Fitting a minibinder to a CBS domain-containing protein

How does a small protein cover a greasy surface without stranding the charges around it? That was the problem posed by a CBS domain-containing protein from unclassified Bacillota, whose largely helical site mixes leucines, isoleucines and aromatic rings with acidic and basic side chains.

The target: MSTAKDIMNKPAISVTEDHTLREVLEILAEQRFSGMPVVNAEGKVVGIISDTDIIRYSQQLNVVPLSNLSGWISPYAEISDMASMKKGFELLHETKVSEVMTRKVYSVQEDTSTSKIAQLMSRRNINRVPVIDSAGKLVGIVTRSDLIQCMTNE

The starting binder, 77 residues long: NKIAEEFRKIGLKFVEKYKELKRRGASKKEVDKAFEDFLDLLLGAAYLNLPQHGISVEERSEIYFEVKREVEEAYKQ

Co-folded model of the target and the binder:
Amino acid sequence: MSTAKDIMNKPAISVTEDHTLREVLEILAEQRFSGMPVVNAEGKVVGIISDTDIIRYSQQLNVVPLSNLSGWISPYAEISDMASMKKGFELLHETKVSEVMTRKVYSVQEDTSTSKIAQLMSRRNINRVPVIDSAGKLVGIVTRSDLIQCMTNE
Amino acid sequence: NKIAEEFRKIGLKFVEKYKELKRRGASKKEVDKAFEDFLDLLLGAAYLNLPQHGISVEERSEIYFEVKREVEEAYKQ
Repeated sequence: MSTAKDIMNKPAISVTEDHTLREVLEILAEQRFSGMPVVNAEGKVVGIISDTDIIRYSQQLNVVPLSNLSGWISPYAEISDMASMKKGFELLHETKVSEVMTRKVYSVQEDTSTSKIAQLMSRRNINRVPVIDSAGKLVGIVTRSDLIQCMTNE
Repeated sequence: NKIAEEFRKIGLKFVEKYKELKRRGASKKEVDKAFEDFLDLLLGAAYLNLPQHGISVEERSEIYFEVKREVEEAYKQ
């Protein structure tokens, strides 16, 4: 019977609560991820940050640059769009991960069976779960693709 | 994809703005700030606006790095 430890990816790429959204987006772009775990100074998982979290947060603040492609990134934007672009810029550089992250994290332990991980992903409709040790420290990550690969190799 | 093509066109418009700043004799500090501001806006647009148009994580990364490279090349010249 396979466990999280047997199939998990290492190292698990993460950010801290003090990272800015700009730093998060750069890592997501570089890694081609849609989200990743957030850890505290002790390496314990305290949240998940995703592009969906950031989009939802910006919409709640009514930041216009995220709703209009031409007004957001055009150097020829109208004067009214200039203020909106400035607010989008401030969002990226001044907002911390702790302000945006999802704090309800569904994690598994290293000895959690792959069948239980699959059930968790299905029940919660999630595609990735952090793997933690007994102290709550991040030690790996399991994705839905990792589970599918494991099942096809059996 | 039409949105991906529009995104690329905006990168080209920035390159022209950058060249105009250099032709005017704008200071290095002004030119560097305009460049960095645009790269940050490009990242935000690629990852916050493009997903709203159904563009995959893989495709928006490709578009972002393609445009970023072109803008960086213009900046270094």

Every structure and binding verdict here came from computation, not experiment. Each trial modified the best design so far, called the reference, and only replacements that improved on it were carried forward.

Trial 1. The first replacement was Asp40 to Gly, in the binder's second helix. The aspartate had formed a salt bridge with target Arg22, lain against Phe89 and hydrogen-bonded to His93. There was reason to expect neither stronger nor weaker binding. Glycine only grazed the target, but the binder shifted, and new contacts elsewhere perhaps compensated.

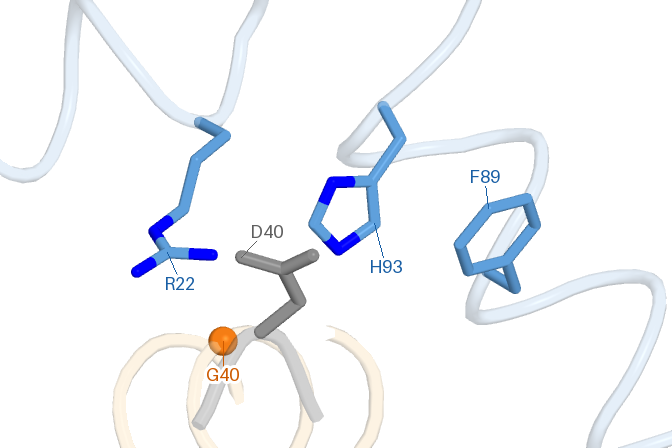
Asp40 to Gly near target Arg22, Phe89 and His93, with old side chains gray, new ones orange and target residues blue. In every panel, a dashed line is a polar contact in that particular model; the text goes by what most predictions agree on, which may be fewer bonds.

Trial 2. One turn along came Gly44 to Ile, where glycine had just brushed target Leu66 and Leu92. Given this replacement, the binder was predicted to bind worse. Isoleucine reached target Leu25 and Leu92, but the binder moved and its Leu43 lost contacts, suggesting too little room.

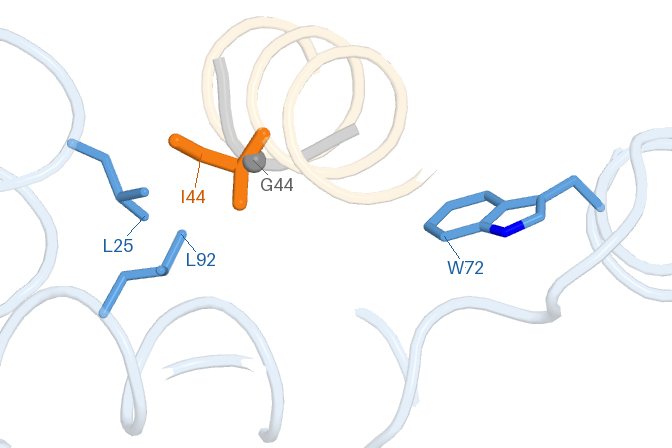
Gly44 to Ile near target Leu25, Trp72 and Leu92.

Trial 3. Asp37 to Glu lengthened a second-helix side chain resting on target Phe89. Predicted affinity went up, and this became the reference. Glutamate kept the same partner, while binder Leu41 gained target Met85 and Gly88; the extra methylene may have let the helix settle better.

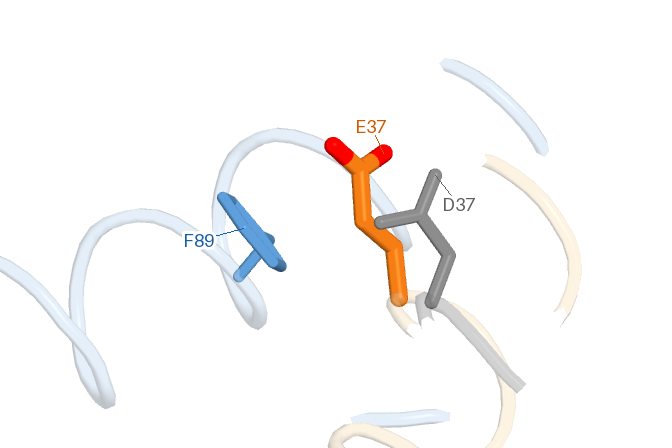
Asp37 to Glu beside target Phe89.

Trial 4. In the third helix, Arg60 to Ala came with Tyr64 to Arg. The original arginine had paired with target Asp51, and the tyrosine had covered target Ala29. The computed call was far worse. No reliable binding arrangement emerged, so the lost salt bridge was only a suspect.

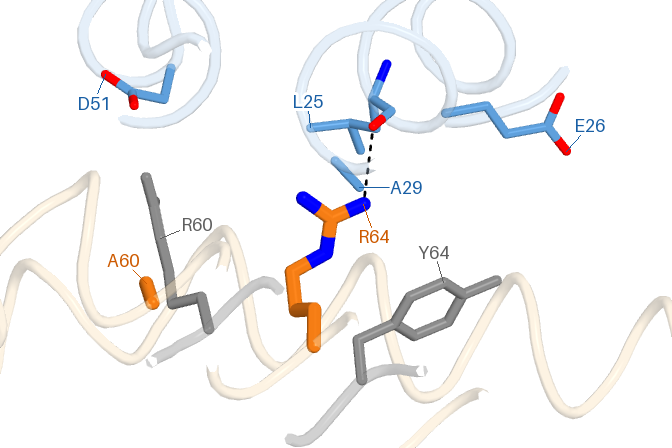
Arg60 to Ala and Tyr64 to Arg near target Leu25, Glu26, Ala29 and Asp51.

Trial 5. Glu37 to Phe put a ring where glutamate had met target Phe89. One would have expected much weaker binding than the reference's. The ring touched target Met85 and Phe89, but the binder shifted and its Leu43 and Tyr47 left target Leu25. Local bulk apparently cost packing farther along.

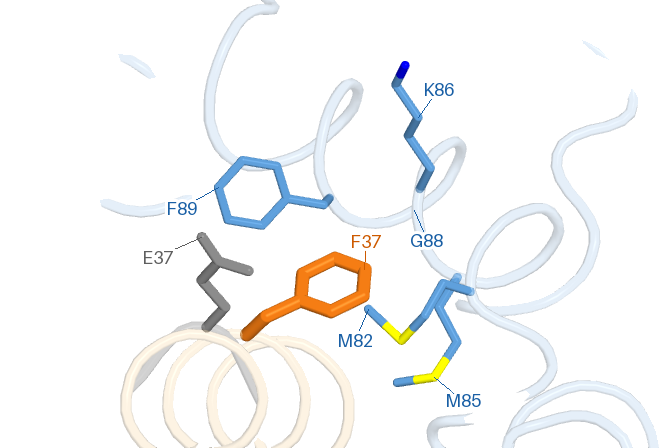
Glu37 to Phe near target Met85 and Phe89.

Trial 6. Phe65 to Tyr added a hydroxyl to a third-helix ring lying on target Ala29 and Glu30. There was reason to expect about the same binding, so phenylalanine stayed. The packing survived, and a new hydrogen bond to the target's Glu30 backbone perhaps merely replaced one to water.

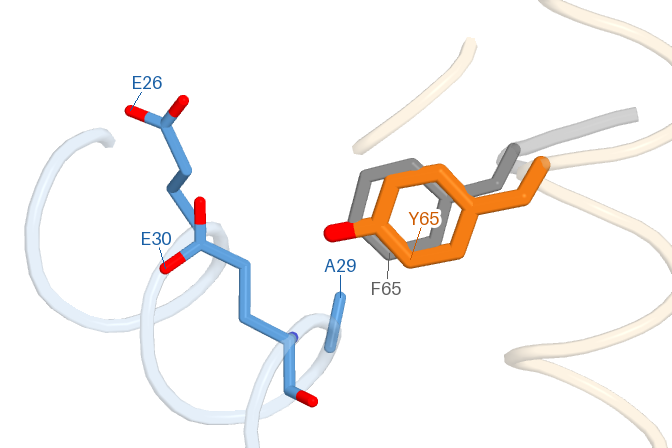
Phe65 to Tyr near target Glu26, Ala29 and Glu30.

Trial 7. Phe7 to Tyr, in the first helix, accompanied Phe65 to Gly. Phe7 had touched target Leu69 and Trp72, and Phe65 target Ala29 and Glu30. With both, the binder was predicted to bind far worse. Tyrosine kept only Trp72, and glycine held nothing steadily. Losing a ring was a plausible cause, though neither replacement was tested alone.

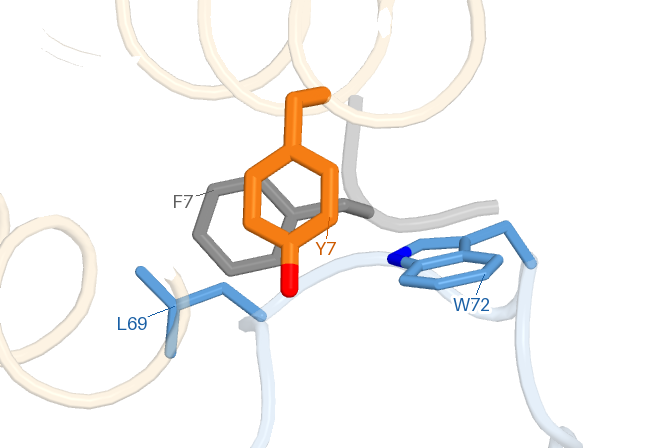
Phe7 to Tyr beside target Leu69 and Trp72.

Trial 8. Glu6 to Phe changed a first-helix residue that had skimmed target Trp72. Predicted affinity went down. The ring found target Pro75 and the binder shifted, but the contacts offered no clear explanation.

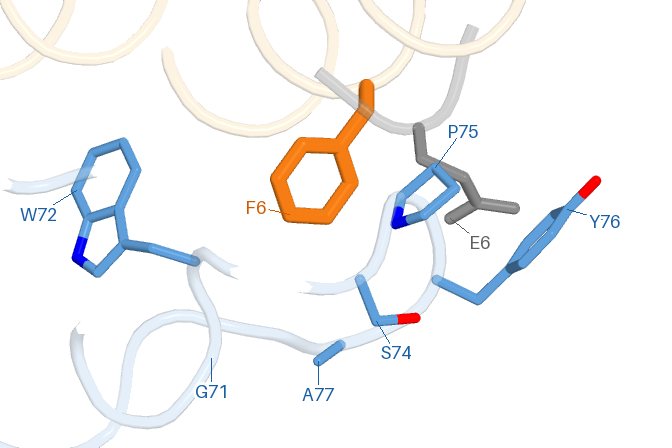
Glu6 to Phe near target Trp72 and Pro75.

Trial 9. Gln52 to Gly removed a second-helix side chain that had scarcely reached target Gln59. The computed call was far worse. Glycine made no lasting contact, and binder Leu41 traded target Gly88 for Trp72. Such small changes explained little; glycine may have loosened the helix.

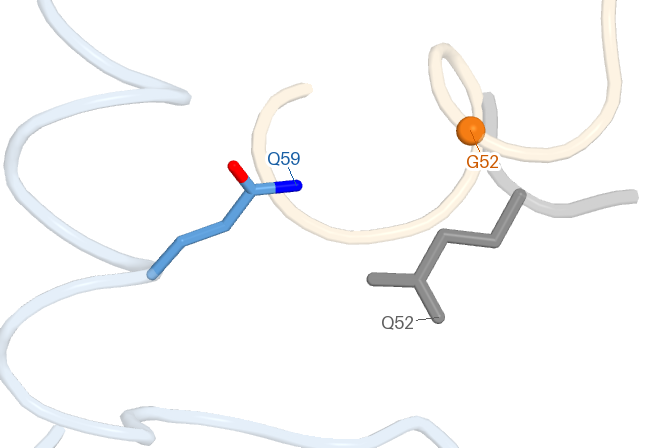
Gln52 to Gly beside target Gln59.

Trial 10. Arg60 to Met exchanged the salt-bridge partner of target Asp51 for a long, neutral side chain. This variant was expected to bind far more weakly than the reference. Methionine found no stable partner, suggesting that length could not substitute for charge.

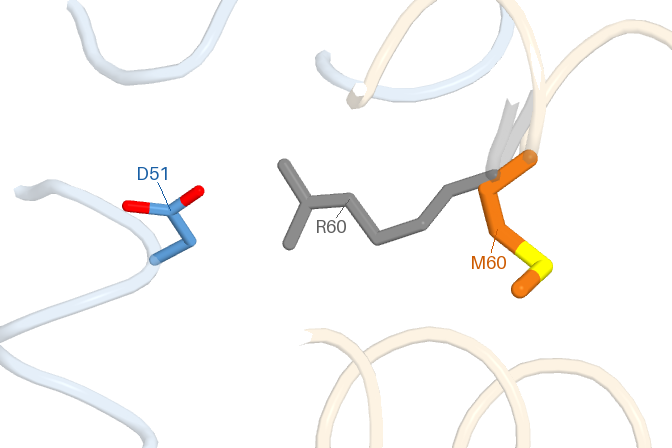
Arg60 to Met beside target Asp51.

Trial 11. Ile10 to Val came with Leu48 to Lys. The first-helix isoleucine had grazed target Leu69 and Trp72; the second-helix leucine had nestled against target Ile54, Ile55 and Pro65. There was reason to expect much weaker binding. The binder could not be placed with confidence. Burying lysine's charge seemed the likelier problem, though it was not isolated.

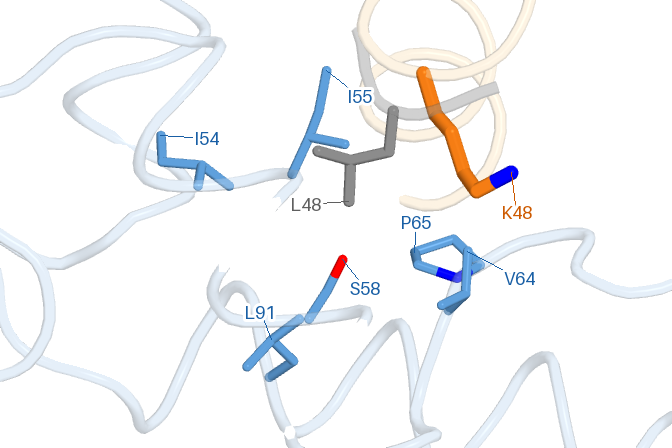
Leu48 to Lys near target Ile54, Ile55 and Pro65.

Trial 12. Asp40 to Pro was paired with Phe65 to Lys. The aspartate had contacted target Arg22 and His93, and the ring target Ala29 and Glu30. So altered, the binder was predicted to bind far worse. No dependable complex emerged. Proline could have disrupted the helix, lysine could have forfeited the ring's packing, or both.

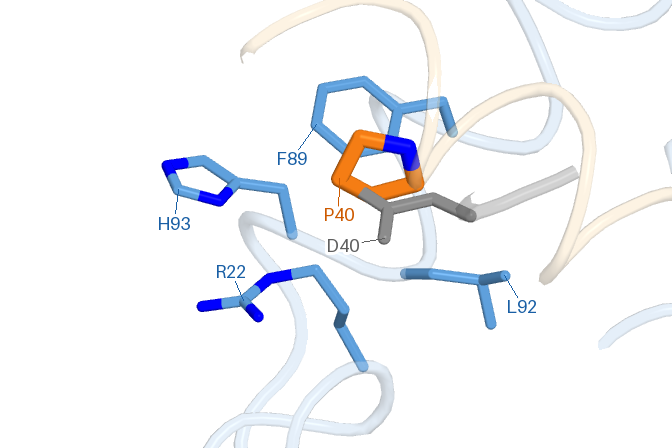
Asp40 to Pro near target Arg22, Phe89, Leu92 and His93.

Trial 13. Tyr47 to Trp enlarged a second-helix ring set against target Leu25, Leu28 and Ala29. Predicted affinity rose, and Trp47 joined Glu37 in the reference. Tryptophan kept those partners and hydrogen-bonded to target Asp51, which binder Leu48 now also touched. The indole seemed to suit a greasy patch with an acid at its edge.

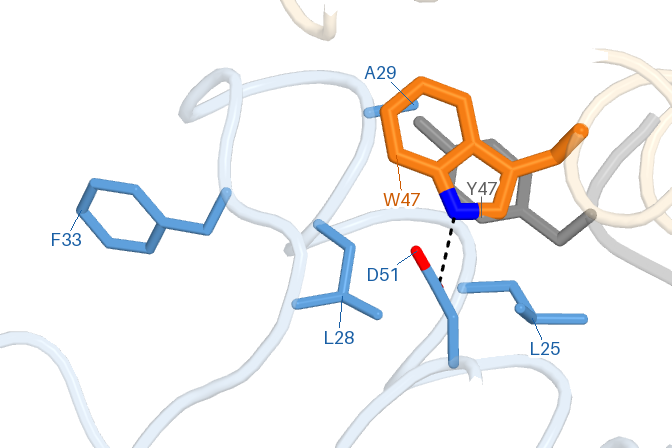
Tyr47 to Trp near target Leu25, Leu28, Ala29 and Asp51.

Trial 14. Val57 to Ser altered a third-helix residue leaning on target loop residues Arg32 and Phe33. The computed call was far worse. Serine hydrogen-bonded to the target's Ser34 backbone and the binder shifted; that bond apparently did not repay the lost nonpolar packing.

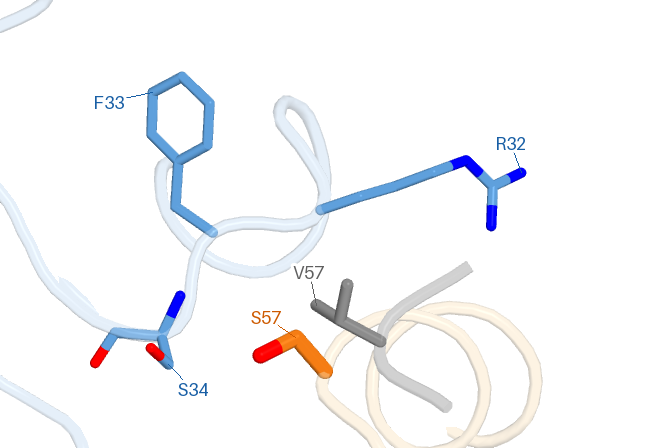
Val57 to Ser near target Arg32, Phe33 and Ser34.

Trial 15. Val57 to Glu put a charge where valine had met the same target loop. One would have expected far weaker binding than the reference's. Glutamate only brushed target Arg32, Ser34 and Arg128, forming no salt bridge. Like serine, it probably failed to replace valine's compact, hydrophobic surface.

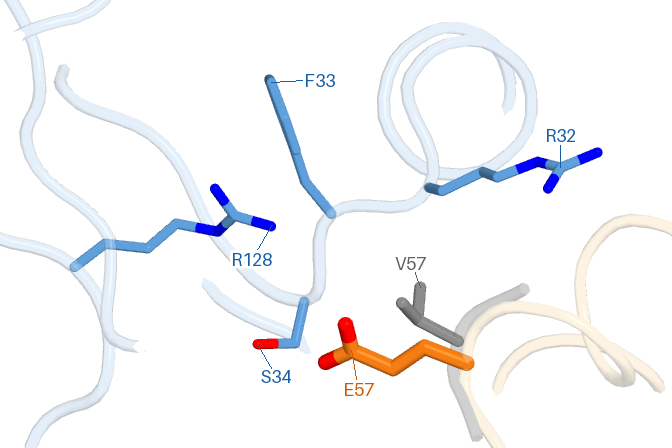
Val57 to Glu near target Arg32, Phe33, Ser34 and Arg128.

Trial 16. Ala45 to Ser and Pro51 to Ala both fell in the second helix. Ala45 had rested on target Trp72, while Pro51 had no consistent partner. There was reason to expect stronger binding, and both entered the reference. Serine hydrogen-bonded to the target's Pro65 backbone and touched its Leu66 and Trp72, while binder Ala51 met target Asp51. The new contacts, a more regular helix without proline, or both might have helped.

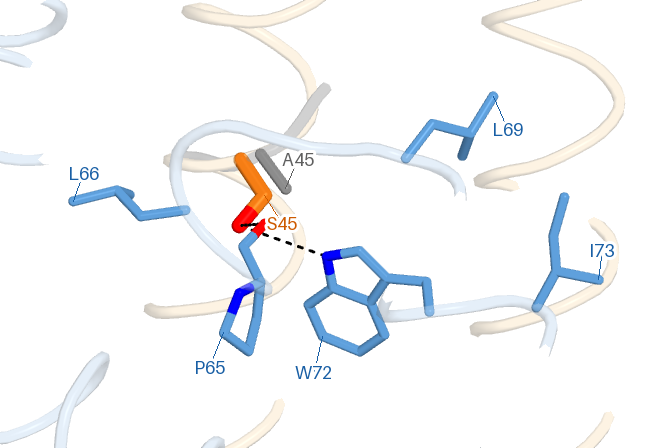
Ala45 to Ser near target Pro65, Leu66 and Trp72.

Trial 17. Ser45 to Val came with Arg60 to Leu. Serine had bonded to the target's Pro65 backbone, and arginine had paired with target Asp51. Given these, the binder was predicted to bind far worse. Its placement was uncertain. The result fitted the earlier losses of Arg60, leaving valine's share unknown.

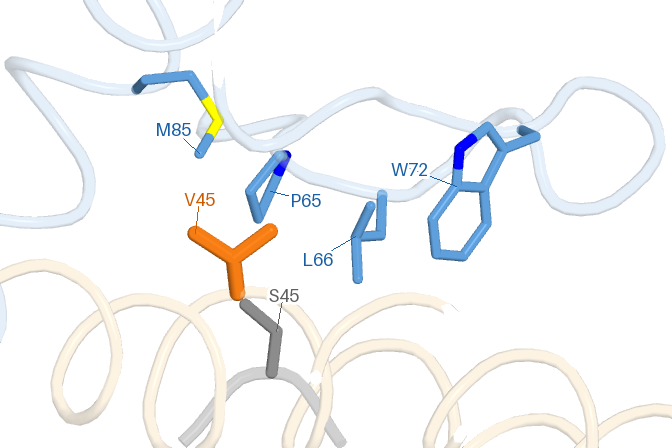
Ser45 to Val near target Pro65, Leu66, Trp72 and Met85.

Trial 18. Trp47 to Tyr restored the original ring, where tryptophan had covered target Leu25, Leu28 and Ala29 and bonded to Asp51. Predicted affinity fell. Tyrosine kept the packing but bonded to the target's Phe33 backbone instead, while binder Ile10 and Phe38 lost target Trp72. Again, the indole appeared the better fit.

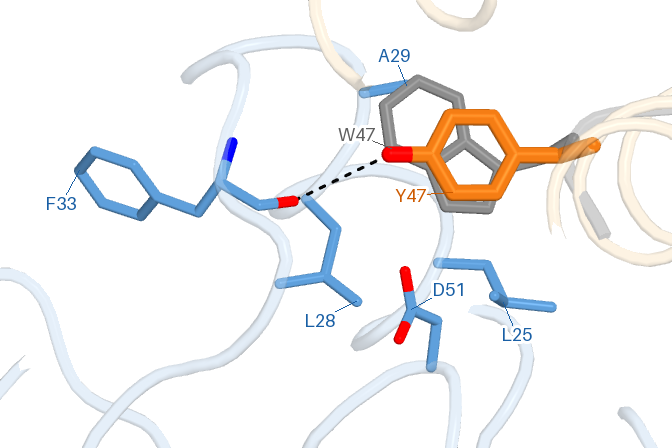
Trp47 to Tyr near target Leu25, Leu28, Ala29, Phe33 and Asp51.

The best design came from trial 16 and carried Asp37 to Glu, Ala45 to Ser, Tyr47 to Trp and Pro51 to Ala. Its interface was modelled with confidence, and its predicted binding was far better than the starting design's.

Its sequence: NKIAEEFRKIGLKFVEKYKELKRRGASKKEVDKAFEEFLDLLLGSAWLNLAQHGISVEERSEIYFEVKREVEEAYKQ

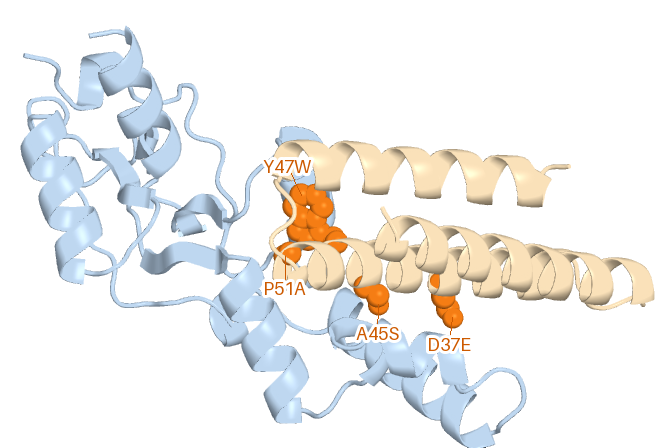
The final complex, with the target pale blue, the binder pale orange and side chains that differ from the start as orange spheres.

So what did this target want? Along the binder's second helix, the predictions favored glutamate at 37 against target Phe89, and tryptophan at 47, spanning the target's Leu25 patch and Asp51. Serine at 45 and alanine at 51 were favored as a pair. Binder Leu41 and Leu48 supplied hydrophobic packing, while first-helix Phe7 and Ile10 helped enclose target Trp72. On the third helix, the predictions favored compact, nonpolar valine at 57, arginine at 60 to pair with target Asp51, and probably an aromatic ring at 65.

They argued against bulky hydrophobic replacements at binder positions 6, 37 and 44, glycine at 52, polar residues at 57 and losing the charge at 60. Proline at 40, lysine at 48, and glycine or lysine at 65 remained suspect, but were tried only alongside other replacements.